# Substitutions in a nanobody against protein-L-isoaspartate O-methyltransferase

The target was protein-L-isoaspartate O-methyltransferase from Devosiaceae.

Target sequence: MVDFDRARAVMVDNQVRTCNVTERRLLAVLLSVPRERFVPESRRELAYIDEAIPLTEASAPRYLAAPAPFAKLVQLADIQETERVLDIGAGTGYSTAVLAGLAREVVGVEPDADLAVKARDNLQSLGIENASVVEAGLDAPIKGQGHFDVVILEGAVRNVPESAFLALRDGGRLIALVQEGLTGTAHVFVKVGKDIASRAEFNTSIPPLPVAKAPEQFVF

Starting nanobody, numbered sequentially along the chain: DVQLVESGGGLVQAGGSLRVSCAASGRTSSLDAMGWFRQAPGKEREFVAAIDLSDGSTYYADSVKGRFTISRDSAKNTVYLQMNSLKPEDTAVYYCAAREPNPLISGRNFYWSSYWGQGTQVTVSS

Here is the predicted structure of the unmutated complex.
């Protein structure tokens, strides 16, 4: 029988803090969110291992990111309690639940119908009132939600979809791990009018997010 | 310290009503919310309802909206859960929960409750 409260504390101390995650609000939320509720029942005992966890049975499954890379990306976002966050690739809602403890409001996006239902159920069973999950494509416009202060992509991408930038308010920031060859590099993108400024911050690895690639060569 | 004592659980027929209560004692002025969770056998504890003690706002799980009502008697430091139109799936141990503010955690989330009661059994027969 796994003592999940103890395992969560160990995850924060040994995986998260050791990777230069020092922001106190984030650490408090990571200690509070029961990660084991967000993994498939068959994998619950593995919820706190230092690895990504498959969420689906497919040959290219959806994953819950390993704790430390996820925490580093969230810390990079520097989320304020007054801000609205768009969480692209919500999966079973773990990232959405963590972000809900940091932000004023979180909207998660998840294209897989079964995962989206699970995410909503997880958030509701935990009494999380400032977060919701919309079943929508990862590169689709987010209708009726207005603009967001922060957008986070919850998986490695080769290209950030234009819809993610369109959801961002002027002056807002987007966090994504951009896969460049064999390495993933975390980027902060800042929207300034019609322009996007970006900065590479650090290298890490998380599983890919299945964002449809725009066909650049299909222009005739 | 805060102590929470539930009462009012019991057996009721489907379609019936029941009212459970939770009396808080001790340092109750430190609390900013009280509410109810429930746990059916073999299942995880799940949120049912909460009331914000500062402004009286109420929150409900979708599965109970329109059927359950949370209310408060501030003079007695007691919250009530009026449960109407009960269904067999409402059968569970109902736990009172209370929260002290945590300035490090944003949002209205009630999983992080600071204090828990011992629970009261509600059984709904078909």
């Amino acid at each position: 029988m796994v003592d999940f409260d103890r395992a969560r504390a160990v995850m924060v101390d040994n995986q998260v803090r050791t990777c230069n995650v020092t922001e106190r609000r984030l650490l408090a939320v990571l200690l509070s969110v029961p990660r084991e509720r967000f993994v498939p029942e068959s994998r619950r005992e593995l919820a706190y291992i230092d690895e990504a966890i498959p969420l689906t049975e497919a040959s290219a499954p959806r994953y819950l990111a390993a704790p430390a890379p996820f925490a580093k990306l969230v810390q990079l976002a520097d989320i304020q309690e007054t801000e609205r966050v768009l969480d692209i690739g919500a999966g079973t809602g773990y990232s959405t639940a963590v972000l809900a403890g940091l932000a004023r409001e979180v909207v998660g996006v998840e294209p897989d119908a079964d995962l989206a239902v699970k995410a909503r159920d997880n958030l509701q069973s935990l009494g999380i009132e400032n977060a919701s999950v919309v079943e929508a494509g990862l590169d689709a416009p987010i209708k009726g939600q207005g603009h967001f202060d922060v957008v986070i992509l919850e998986g490695a991408v080769r290209n950030v979809p234009e819809s993610a930038f369109l959801a961002l308010r002027d002056g807002g920031r987007l966090i994504a791990l951009v896969q460049e060859g064999l390495t993933g590099t975390a980027h902060v993108f800042v929207k300034v009018g019609k322009d996007i400024a970006s900065r590479a911050e650090f290298n890490t690895s998380i599983p890919p997010l299945p964002v449809a690639k725009a066909p650049e060569q299909f222009v005739f | 310290d805060v102590q929470l004592v539930e009462s009012g659980g019991g057996l009721v027929q489907a379609g019936g009503s029941l009212r459970v209560s939770c009396a808080a004692s001790g340092r109750t002025s430190s609390l900013d919310a009280m509410g109810w969770f429930r746990q059916a056998p073999g299942k995880e504890r799940e949120f049912v309802a909460a009331i914000d003690l500062s402004d009286g706002s109420t929150y409900y799980a979708d599965s109970v909206k329109g059927r359950f009502t949370i209310s408060r008697d501030s003079a007695k430091n007691t919250v009530y859960l009026q449960m109407n139109s009960l269904k067999p799936e409402d059968t569970a141990v109902y736990y009172c929960a209370a929260r002290e503010p945590n300035p490090l955690i944003s949002g209205r989330n009630f999983y992080w409750s600071s204090y828990w009661g011992q629970g009261t059994q509600v059984t709904v027969s078909s």

All structures and binding outcomes here were predicted computationally, and none was measured.

## Trial 1: N109L

With N109L in CDR3, the nanobody was predicted to bind far more weakly than its parent, the best design so far. Asn109 had rested against the target's Ile128, and the leucine variant could not be placed reliably on the target. Leucine might seem a natural partner for isoleucine, so asparagine may have mattered for the loop's shape instead.

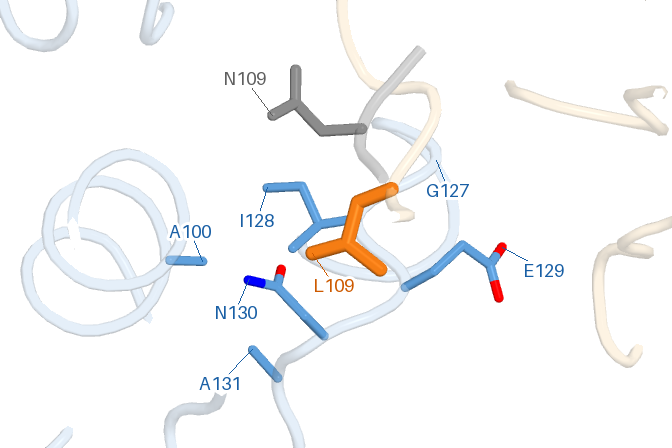
N109L overlaid on the parent's pose near target Ile128, with the old side chain gray, the new one orange and target residues blue. Only one of the repeated predictions is pictured each time, with dashes for its possible hydrogen bonds; only those that persist from model to model count as bonds in the text.

## Trial 2: S106D

The CDR3 substitution S106D also weakened predicted binding sharply. Ser106 had hydrogen-bonded to the target's Arg25 and to the backbone of Gly101 and Leu102, while the variant found no dependable binding position. Aspartate could in principle pair with Arg25, but it was probably too large or too charged to sit so near the target's backbone.

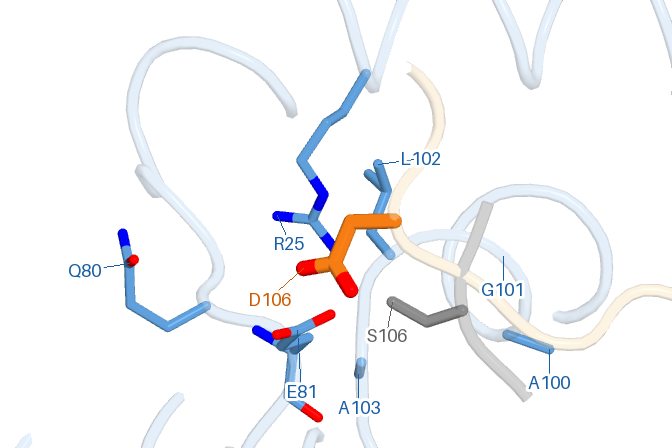
S106D overlaid on the parent's pose, beside target Arg25, Gly101 and Leu102.

## Trial 3: S106N

The S106N variant was predicted to bind far more weakly too. The nanobody shifted, and residue 106 traded its old partners for backbone hydrogen bonds with the target's Val160 and Glu162. The binder's Asp62 lost a hydrogen bond to target Gln124, and its Ile105 left target Val29. Since asparagine is neutral, size seemed a better explanation than charge for both losses at 106.

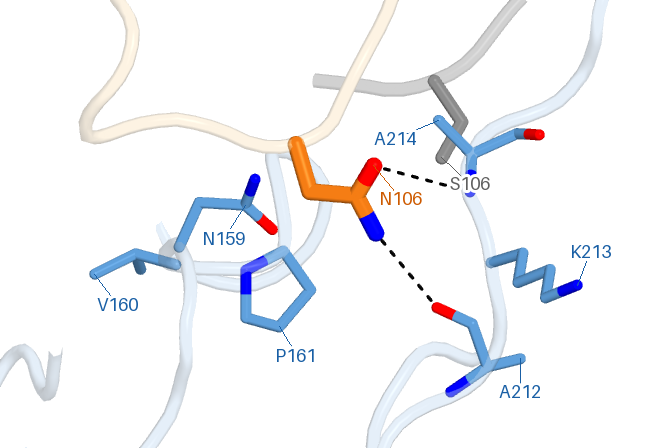
S106N near target Val160 and Pro161, with the parent overlaid on the variant's pose.

## Trial 4: W112F

W112F in CDR3 left predicted binding about the same and was not kept. Trp112 had only grazed the target's Ser32, and phenylalanine made no lasting contact, suggesting that neither ring contributed much to the interface.

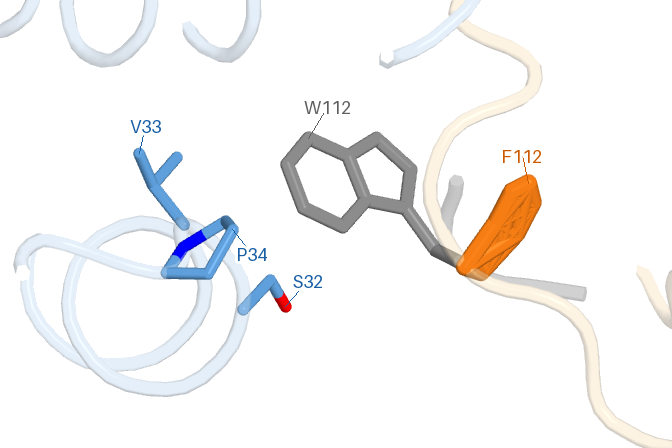
W112F beside target Ser32, Val33 and Pro34.

## Trial 5: R108T, N109L and Y111N

Together, R108T, N109L and Y111N gave a design predicted to bind much more weakly. In the parent's CDR3, Arg108 and Tyr111 had paired backbone to backbone with the target's Glu129 and Leu126, respectively, while Asn109 lay against target Ile128. No convincing complex emerged for the variant. N109L had been very damaging alone, so the effects of the other two substitutions remained unknown.

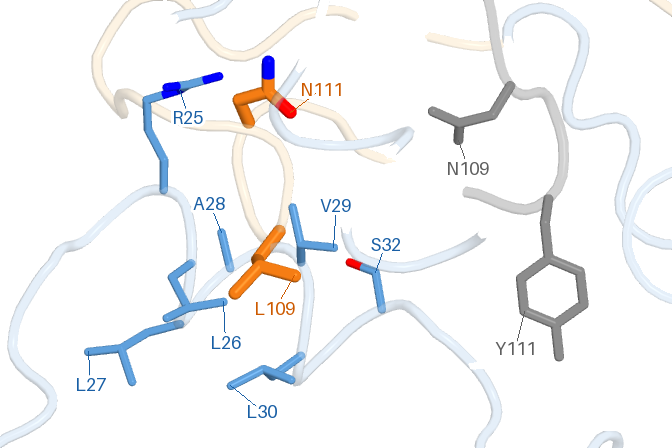
N109L and Y111N overlaid on the parent's pose, with target Arg25, Ala28, Val29 and Ser32.

## Trial 6: I105D

Predicted binding fell steeply with I105D in CDR3. Ile105 had made a hydrophobic contact with Val29 on a target helix, and the variant's placement was uncertain. Burying a carboxylate against valine would probably cost it its surrounding water and offer nothing in return.

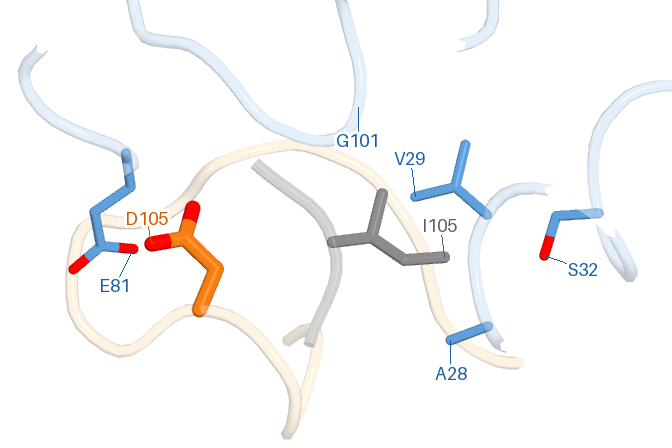
I105D overlaid on the parent's pose, facing target Ala28, Val29 and Ser32.

## Trial 7: W112N

The W112N design was predicted to bind more tightly and became the new parent. Asn112 brushed the target's Ser32 as lightly as tryptophan had, so the contacts did not explain the gain. Given that phenylalanine made little difference, a small polar residue may have suited this edge of the interface better than an aromatic one.

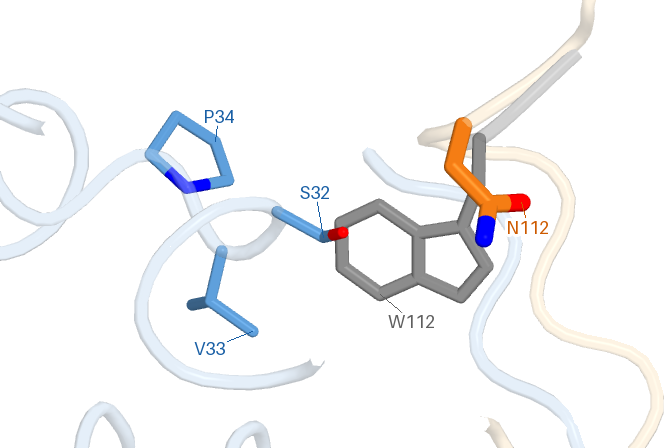
W112N next to target Ser32, Val33 and Pro34.

## Trial 8: Y111S

Y111S in CDR3 caused a large drop in predicted binding. Tyr111 had nestled among the target's Ser32, Val33, Pro34, Leu126 and Ile128, with a backbone hydrogen bond to Leu126. The serine variant had no well-defined binding position. Serine has the same backbone groups, so the likely loss was the ring covering this largely hydrophobic patch.

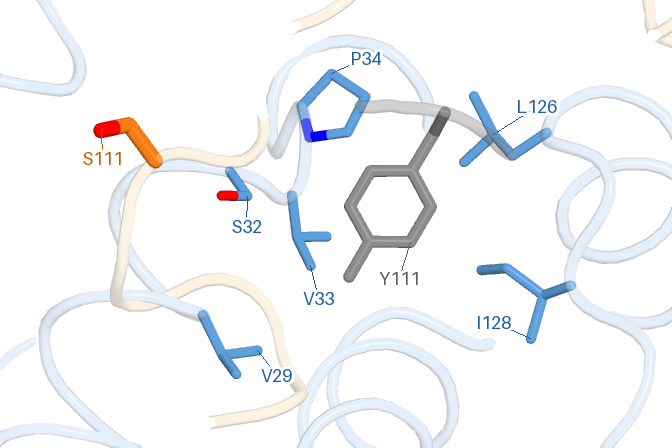
Y111S overlaid on the parent's pose, among target Ser32, Val33, Pro34, Leu126 and Ile128.

## Trial 9: S30G, R108K and S113I

Carrying S30G, R108K and S113I, the nanobody was predicted to bind more tightly, and all three were kept. Residues 30 in CDR1 and 113 in CDR3 had no persistent target contact before or after. Arg108 had leaned on the target's Glu129 in this parent, and Lys108 did the same while restoring the backbone hydrogen bond seen in the starting design.

Elsewhere, the binder's Phe110 gained contact with Glu129, and its Ser106 lost its packing against target Gly101. Better backbone pairing may have helped, but no single substitution could be credited.

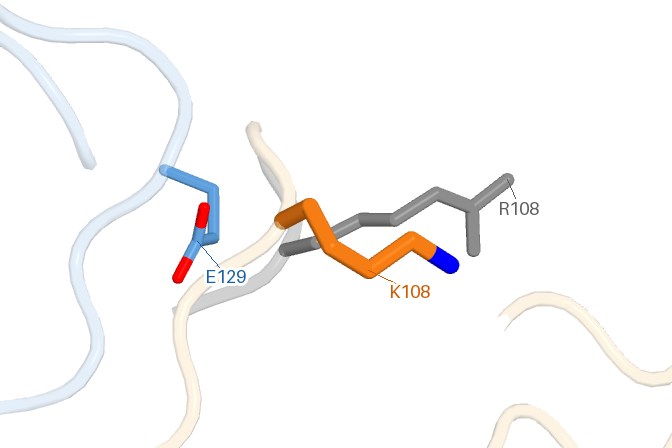
R108K beside target Glu129.

## Trial 10: Y111G

With Y111G, the design was predicted to bind far more weakly. Tyr111 had covered the target's Ser32, Val33, Leu126 and Ile128, and without it the nanobody again lacked a reliable placement. Glycine may also have loosened the loop, but the similar result with serine pointed to the missing ring.

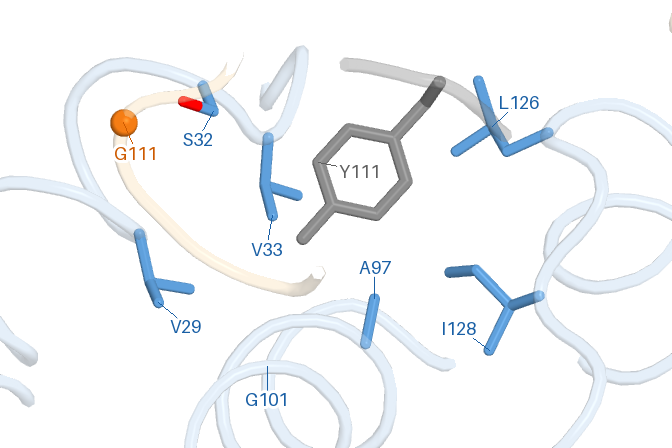
Y111G overlaid on the parent's pose, near target Ser32, Val33, Leu126 and Ile128.

## Trial 11: A33K

A33K in CDR1 tightened predicted binding and was carried forward. Ala33 had made no regular contact, whereas the longer, positively charged lysine formed a salt bridge with Glu129 on a target loop. This charge pair was the likeliest source of the gain.

Other contacts moved too. The binder's Tyr59 settled against target Gly127 and Ile128 and hydrogen-bonded to the latter's backbone. Its Ser106 lost the hydrogen bond to target Arg25 and the packing against Leu102, and its Phe110 no longer pressed on target Gly127.

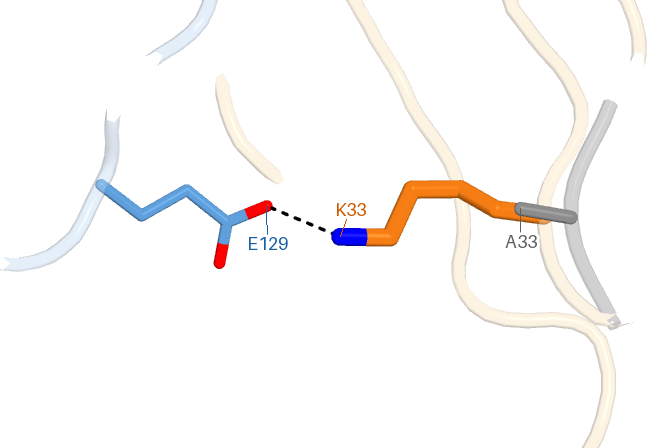
A33K with target Glu129.

## Trial 12: L104I

The CDR3 variant L104I was predicted to bind more weakly, so leucine stayed. Leu104 had lain against Arg25 and Ala28 on a target helix. Isoleucine kept both, reached target Arg24 and added a hydrogen bond from its backbone to Arg25. The contacts therefore did not account for the loss, though branching closer to the backbone might have strained the loop.

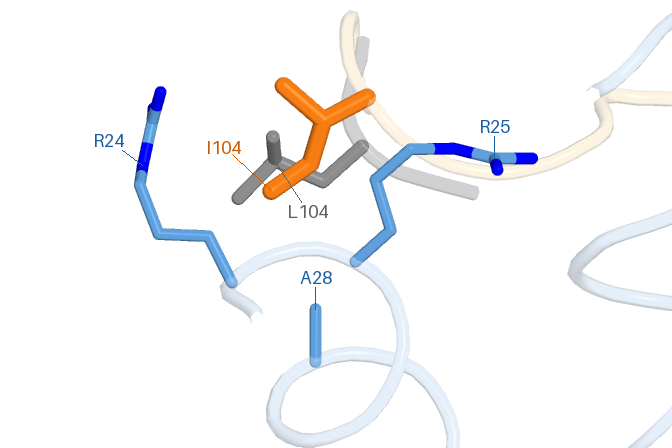
L104I against target Arg24, Arg25 and Ala28.

## Trial 13: Y59W

Predicted binding was essentially unchanged by Y59W in CDR2, and the parent was retained. Tyr59 had touched the target's Gly127, Ile128 and Glu129 and hydrogen-bonded to the Ile128 backbone. Tryptophan kept only the contact with Glu129. Either its larger ring compensated, or the lost interactions were worth little.

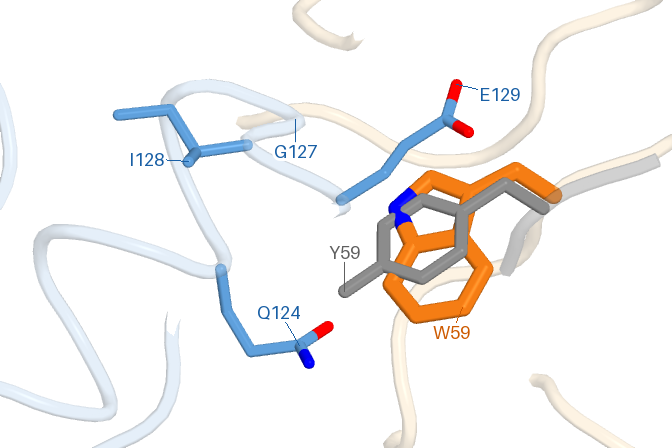
Y59W near target Gly127, Ile128 and Glu129.

## Trial 14: K33R

After K33R, the nanobody was predicted to bind more weakly. Arg33 kept the salt bridge to the target's Glu129, but the binder's Tyr59 lost its contacts with target Gly127 and Ile128, while its Ala61 met target Gln124. Y59W had shed the same contacts without a clear penalty, so their loss was a doubtful explanation. Lysine's smaller charged tip may simply have fitted better.

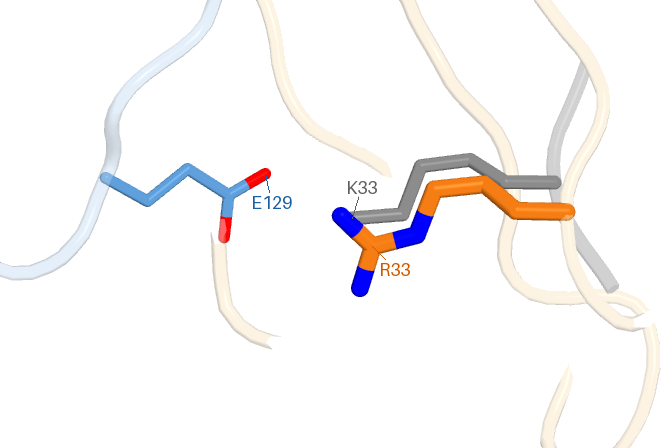
K33R with target Glu129.

## Trial 15: K108R, N109D and F110L

Combining K108R, N109D and F110L in CDR3 made predicted binding far weaker. Lys108 had shared a backbone hydrogen bond with the target's Glu129, as had Phe110 with Leu126 and Gly127. Their replacements only skimmed those partners, although Asp109 stayed against target Ile128.

The binder's Tyr59 also let go of target Gly127 and Ile128. New contacts from its Ala61 to target Gln124 and its Ser106 to target Gly101 did not compensate. CDR3 appeared to have loosened from the target loop, but the blame could not be assigned to one substitution.

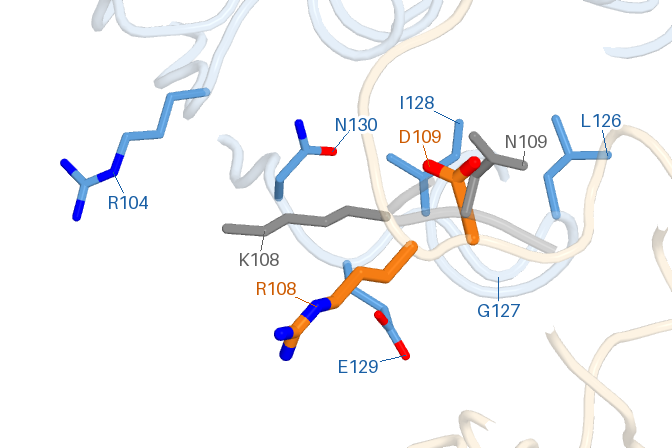
K108R and N109D alongside target Leu126, Gly127, Ile128 and Glu129.

## The final design: S30G, A33K, R108K, W112N and S113I

The best design came from trial 11 and carried S30G, A33K, R108K, W112N and S113I. It was predicted to bind far more tightly than the starting nanobody, with a confidently modelled interface.

Final sequence: DVQLVESGGGLVQAGGSLRVSCAASGRTSGLDKMGWFRQAPGKEREFVAAIDLSDGSTYYADSVKGRFTISRDSAKNTVYLQMNSLKPEDTAVYYCAAREPNPLISGKNFYNISYWGQGTQVTVSS

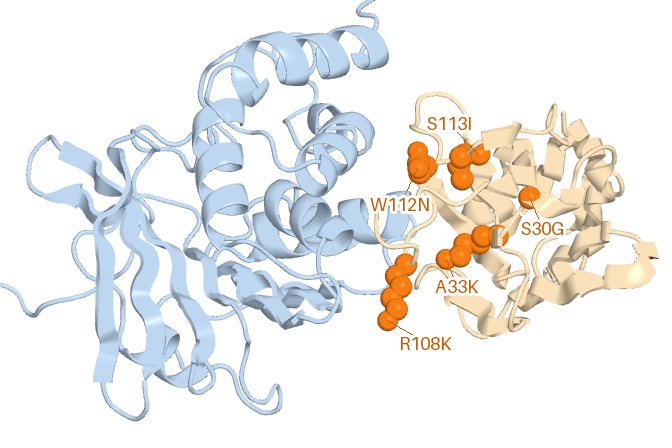
The final complex, with the target pale blue, the nanobody pale orange and side chains that differ from the start as orange spheres.

## What this target wants from a binder

The predictions favored a CDR3 that paired its backbone, through residues 108, 110 and 111, with the target's stretch from Leu126 to Glu129. Around that pairing, the preferred binder side chains were hydrophobic Leu104 and Ile105 against the helix bearing target Ala28 and Val29, a small serine at 106, asparagine at 109 and a tyrosine ring at 111.

The binder's framework also took part, though it was never varied. Glu44 formed salt bridges with target Arg37 and Arg44, while Arg45, Phe47 and Asp62 hydrogen-bonded through their backbones to target Arg37, Ser125 and Gln124, respectively.

The predicted gains traceable to single substitutions came where the binder had made little contact: lysine at 33 to pair with target Glu129, and asparagine in place of an aromatic ring at 112. Gly30, Lys108 and Ile113 were favored as a group.

The predictions argued against a negative charge at 105, larger polar residues at 106, leucine at 109 and removal of the ring at 111. Even the conservative L104I and K33R weakened predicted binding while keeping their own contacts, suggesting that side-chain shape mattered alongside charge and hydrophobicity.